User: The target is a DUF2203 domain-containing protein from Bacillaceae, with this sequence: MKRYTLEEANQLLPILSKEFDSLHNLQREFDLWYESFQQVEPHLNADEKAEWEKRIQYMELEAEIFISNILSHGVWFEDAFSSTLHFPAILNGEKGIFKWHPEEPLITVYQSAEEKITPLNLVN

The starting binder is this antibody Fv: VH: QVQLQQSGPRLVRPSQTLSLTCAISGDSITSTNAFWSWIRQSPSRGLEWLGRTYYRSGWSNDYAVSVKSRITVNPDTSRNQFTLQLNSVTPEDTALYYCARMRLELGYFVFDYWGQGTLVTVSS VL: QSALTQPASVSGSPGQSITISCTGTSSNIGGSHRITWYQQHPDKAPKVLLYYRGIRASGVSSRFSGSKSGNTASLTISGLQAEDQADYHCSSRAGISSWVFGGGTKLTVL

Where do they meet?

Advisor: The site is mostly helical, with hydrophobic patches around Phe30 and Trp52, an acidic stretch comprising Glu53, Glu60 and Glu64, and a loop bearing Phe81. All structures and binding effects here are computed predictions, not measurements.

H: and L: mark the binder's heavy and light chains; target residues have no prefix. Numbering runs sequentially along each chain. Each round is compared with the reference, the best design so far.

User: What does H:Leu106Asp do in CDR-H3?

Advisor: It is predicted to be harmful. The leucine rests against Leu26, Phe30, Met59, Glu60 and Ala63, with its backbone hydrogen-bonded to Gln27. The variant cannot be placed reliably, plausibly because a carboxylate is costly to bury in this largely nonpolar patch.

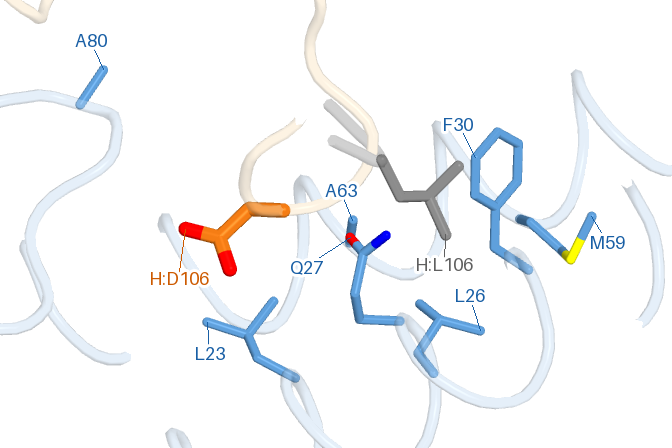
H:Leu106Asp is overlaid on the reference pose near Leu26, Phe30 and Met59, with the old side chain gray, the new one orange and target residues blue. Dashes in these pictures mark polar contacts in a single prediction; the description keeps to bonds found in a majority of the models.

User: What about H:Tyr108Gln, in the same loop?

Advisor: The prediction is harmless, leaving the reference unchanged. Glutamine gives up the ring's contacts with Ile67, Ala80 and Phe81, and H:Leu106 loses some packing. New contacts, including L:Tyr52 against Ile67, may compensate.

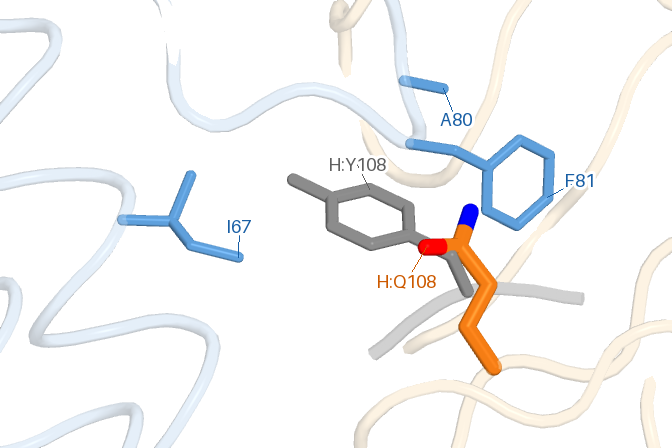
H:Tyr108Gln is shown beside Ile67, Ala80 and Phe81.

User: And H:Thr32Arg together with H:Leu106Phe?

Advisor: This pair is predicted to be helpful and enters the reference. In CDR-H1, arginine forms a salt bridge with Asp31, where threonine has no consistent partner. Phenylalanine trades the leucine's packing for Leu23 while keeping the backbone bond to Gln27, and H:Leu104 and H:Phe109 now cover Phe30. Neither substitution can be credited alone.

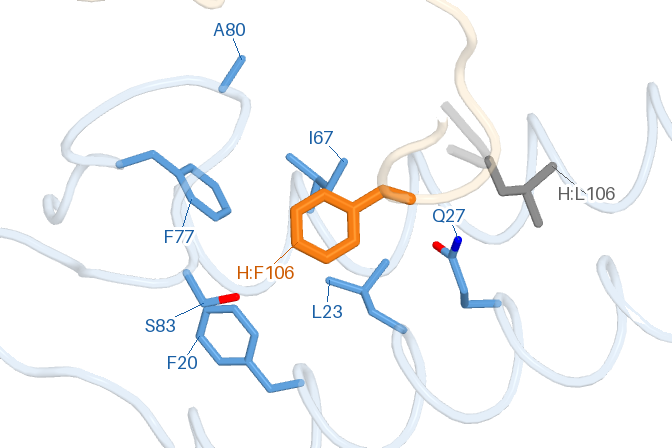
H:Leu106Phe appears with Leu23, Gln27 and Ile67.

User: How does H:Arg56Phe with H:Phe106Tyr fare?

Advisor: Together they are predicted to be harmful. In CDR-H2, the arginine's salt bridge to Asp31 gives way to a ring against Asp31, Tyr34 and Glu35. Tyrosine adds a hydrogen bond to His24, while H:Arg52 loses its bond to Tyr34. A nonpolar ring may suit those acidic neighbours poorly, but this round cannot separate the substitutions.

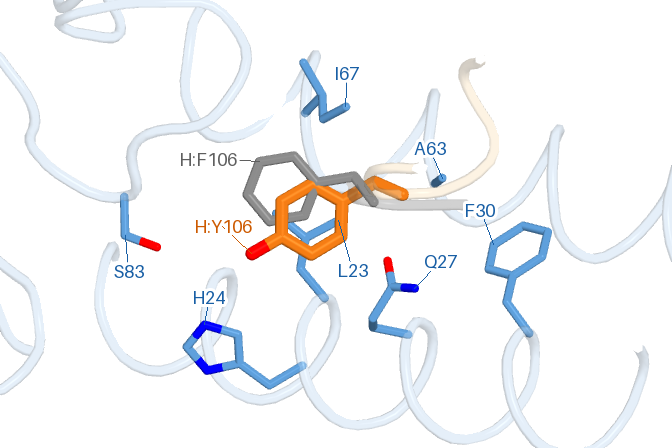
H:Phe106Tyr is drawn with Leu23, His24 and Gln27.

User: What happens with L:Ile96Asn in CDR-L3?

Advisor: It is predicted to be very harmful. Isoleucine nestles among Trp33, Tyr34, Phe37, Trp52 and Glu53, whereas the variant has no dependable binding geometry. This aromatic pocket probably cannot repay the cost of stripping water from an amide.

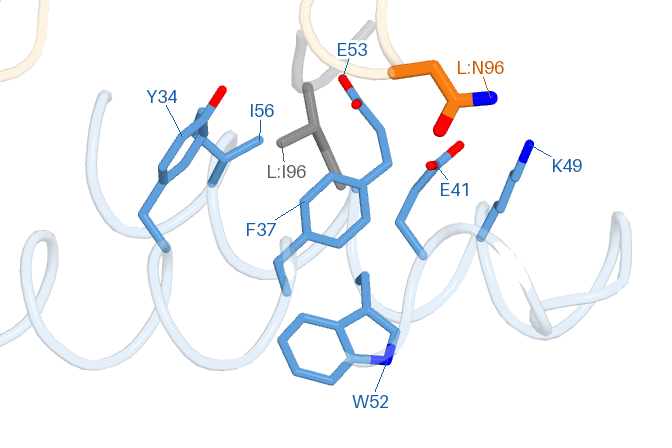
L:Ile96Asn is superimposed on the reference pose near Tyr34, Phe37 and Trp52.

User: Suppose H:Arg52Trp accompanies H:Phe106Tyr?

Advisor: That combination is predicted to be harmless, though it is not carried forward. The CDR-H2 arginine's hydrogen bond to Tyr34 disappears, and tryptophan finds no lasting contact. Tyrosine meets Leu23 and Gln27 as phenylalanine does. New light-chain hydrogen bonds to Gln57 and the Phe77 backbone may offset the loss.

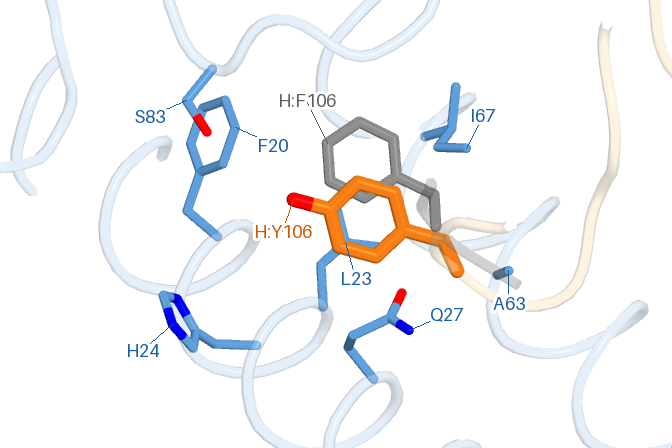
H:Phe106Tyr is shown among Phe20, Leu23, His24 and Gln27.

User: What about L:His33Arg in CDR-L1?

Advisor: The predicted effect is neutral, so histidine stays. It touches Leu61 and hydrogen-bonds to Glu64, while arginine instead forms a salt bridge with Glu53. One acidic partner seems to stand in for another.

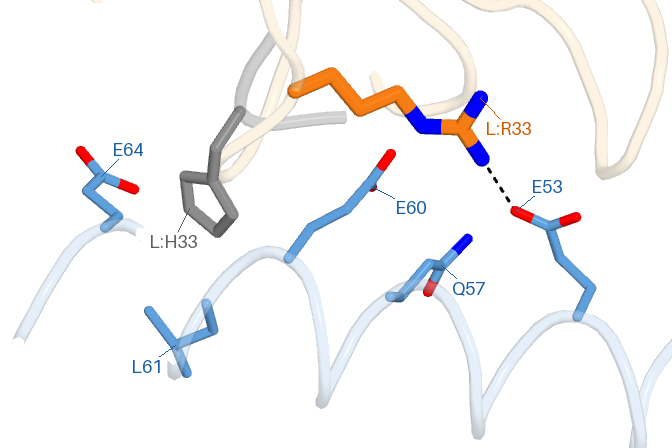
L:His33Arg appears near Glu53, Leu61 and Glu64.

User: And L:Arg53His with L:Ile96Asp?

Advisor: These are predicted to be severely harmful. They replace the CDR-L2 arginine that pairs with Glu64 and put a charge at the position filling the aromatic pocket. No trustworthy pose emerges. Either could contribute, although the earlier asparagine result makes losing isoleucine a likely cause.

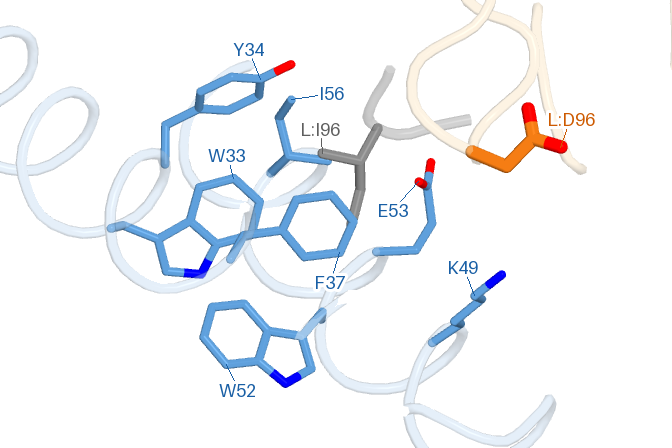
L:Ile96Asp is laid over the reference pose beside Trp33, Phe37 and Trp52.

User: What does L:Arg93Lys do in CDR-L3?

Advisor: It is predicted to be very harmful, despite preserving the charge. Arginine bridges both Glu53 and Glu60 and lies against Ile56; the lysine variant's placement is uncertain. The broad guanidinium group may span those carboxylates in a way that a single amine cannot.

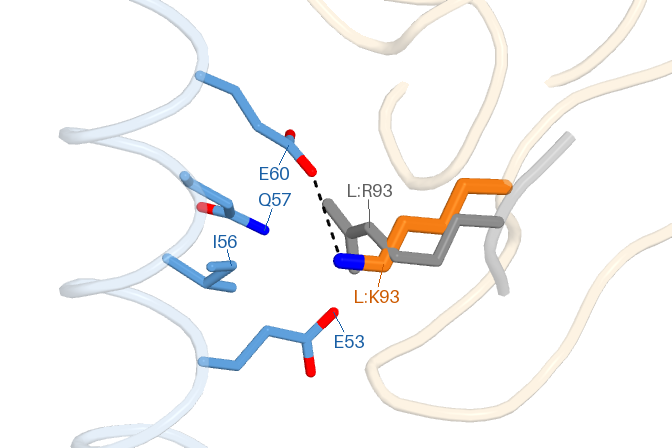
L:Arg93Lys is drawn with Glu53, Ile56 and Glu60.

User: How about H:Phe106Met?

Advisor: Methionine is predicted to be harmful. Phenylalanine supplies packing against Leu23 and a backbone bond to Gln27, but the variant is too uncertainly positioned to assign contacts. A rigid ring may fit here better than a flexible hydrophobic chain.

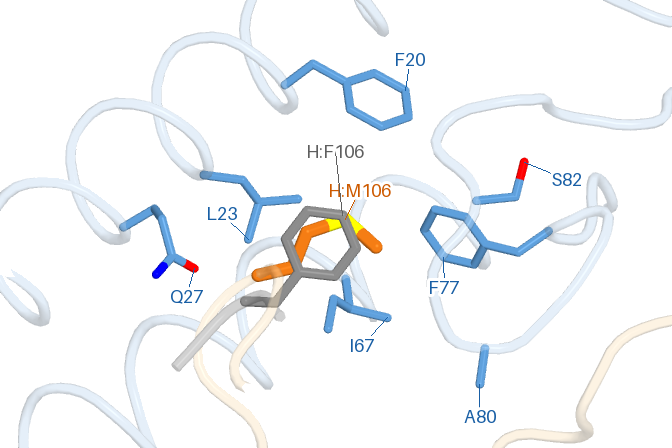
H:Phe106Met is shown near Leu23, Gln27 and Ile67.

User: What comes of H:Leu104Asn in CDR-H3?

Advisor: This substitution is predicted to be helpful and joins the reference. Both side chains lie against Phe30, and L:Tyr52 loses its packing against Glu64, so these contacts do not explain the gain.

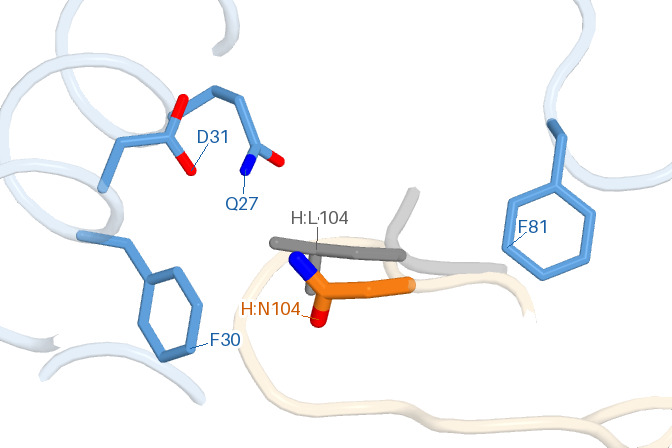
H:Leu104Asn appears beside Gln27, Phe30 and Asp31.

User: And next door, H:Glu105Gln?

Advisor: It is predicted to be harmless, and the reference keeps glutamate. Both residues touch Phe81, with glutamine adding a hydrogen bond to the Ala80 backbone. The negative charge appears dispensable.

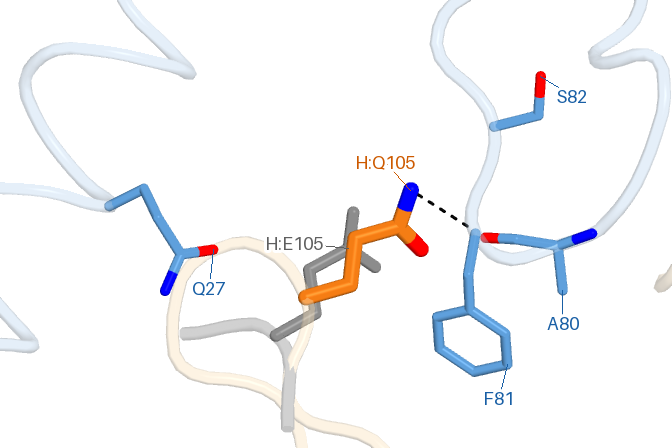
H:Glu105Gln is drawn with Ala80 and Phe81.

User: What does H:Gly107Leu do?

Advisor: Leucine is predicted to be helpful, giving a new reference. Glycine only grazes Phe30, Ile56 and Glu60. Leucine settles against Leu26, Phe30, Met59 and Glu60, and its backbone bonds to Gln27. It thus occupies much of the patch that H:Leu106 covers in the starting design, which probably outweighs losing the H:Arg56 salt bridge to Asp31.

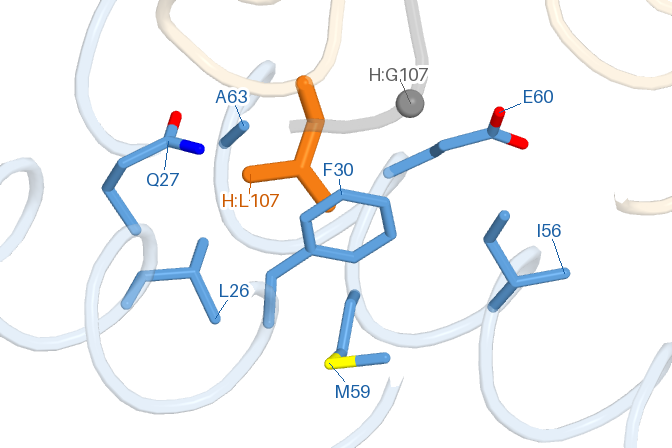
H:Gly107Leu is shown among Leu26, Phe30, Met59 and Glu60.

User: What about H:Phe106Tyr by itself?

Advisor: Alone it is predicted to be harmless, and phenylalanine stays. Tyrosine keeps the Leu23 and Gln27 contacts, loses Ile67, and hydrogen-bonds to His24 and Ser83. Either ring seems acceptable, which points toward H:Arg56Phe in the earlier harmful pairing, although the reference differs.

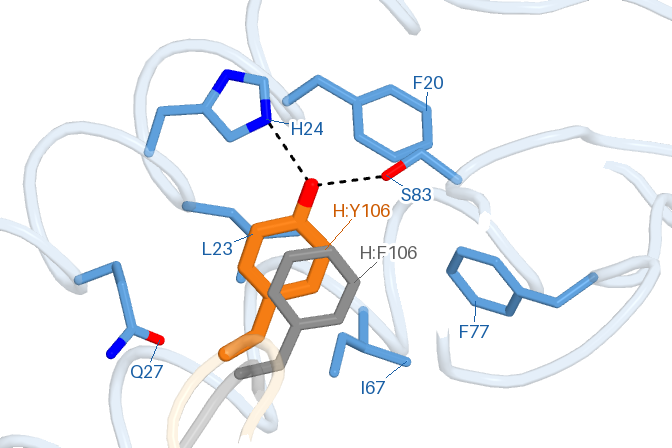
H:Phe106Tyr appears with Leu23, His24, Ile67 and Ser83.

User: And H:Phe106Leu with H:Leu107Gly?

Advisor: Restoring these starting residues is predicted to be harmful. H:Leu106 touches Leu26 and Ala63 instead of Leu23 and Ile67, glycine merely brushes Glu60, and H:Asn104 loses a hydrogen bond it makes to Gln27 in the reference. One leucine apparently cannot cover what two bulky neighbours do.

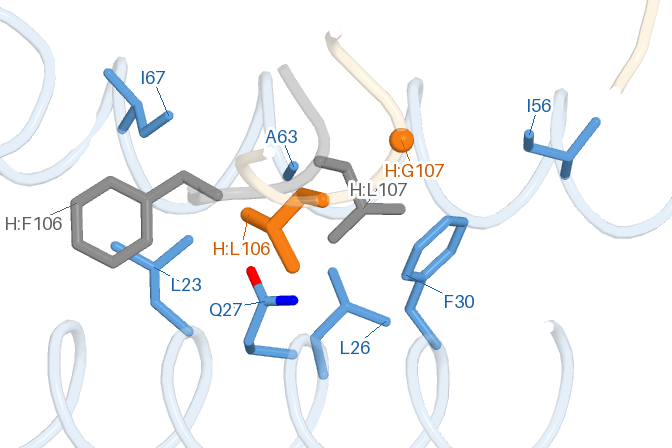
H:Phe106Leu and H:Leu107Gly are drawn with Leu23, Leu26, Phe30 and Ile67.

User: Which design comes out best overall?

Advisor: It carries H:Thr32Arg, H:Leu104Asn, H:Leu106Phe and H:Gly107Leu: VH: QVQLQQSGPRLVRPSQTLSLTCAISGDSITSRNAFWSWIRQSPSRGLEWLGRTYYRSGWSNDYAVSVKSRITVNPDTSRNQFTLQLNSVTPEDTALYYCARMRNEFLYFVFDYWGQGTLVTVSS VL: QSALTQPASVSGSPGQSITISCTGTSSNIGGSHRITWYQQHPDKAPKVLLYYRGIRASGVSSRFSGSKSGNTASLTISGLQAEDQADYHCSSRAGISSWVFGGGTKLTVL

Its predicted binding is far better than the starting design's, with moderate confidence in the modelled interface.

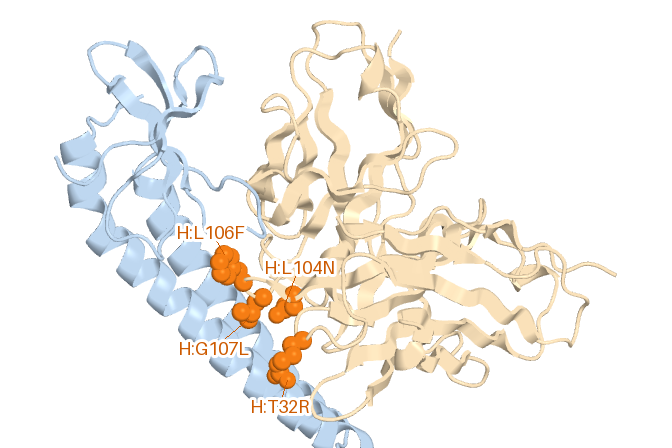
The whole final complex shows the target in pale blue, the binder in pale orange and the substituted side chains as orange spheres.

User: What does this target want from a binder?

Advisor: In CDR-H3, the predictions favor an aromatic ring at H:106 against Leu23 and a leucine at H:107 against Leu26, Phe30 and Met59. Both backbones bond to Gln27, as does asparagine at H:104. Arginine at H:32 accompanies a gain, but its Asp31 salt bridge is absent from the final model.

In the light chain, they favor hydrophobic isoleucine at L:96 in the aromatic pocket and arginine specifically at L:93, between Glu53 and Glu60. Keeping L:Arg53 and H:Arg56 looks prudent, though neither is changed alone. H:105, H:108 and L:33 appear more tolerant.

They disfavor aspartate or methionine at H:106, glycine at H:107, polar residues at L:96 and lysine at L:93. An added hydrogen bond does not by itself ensure better predicted binding.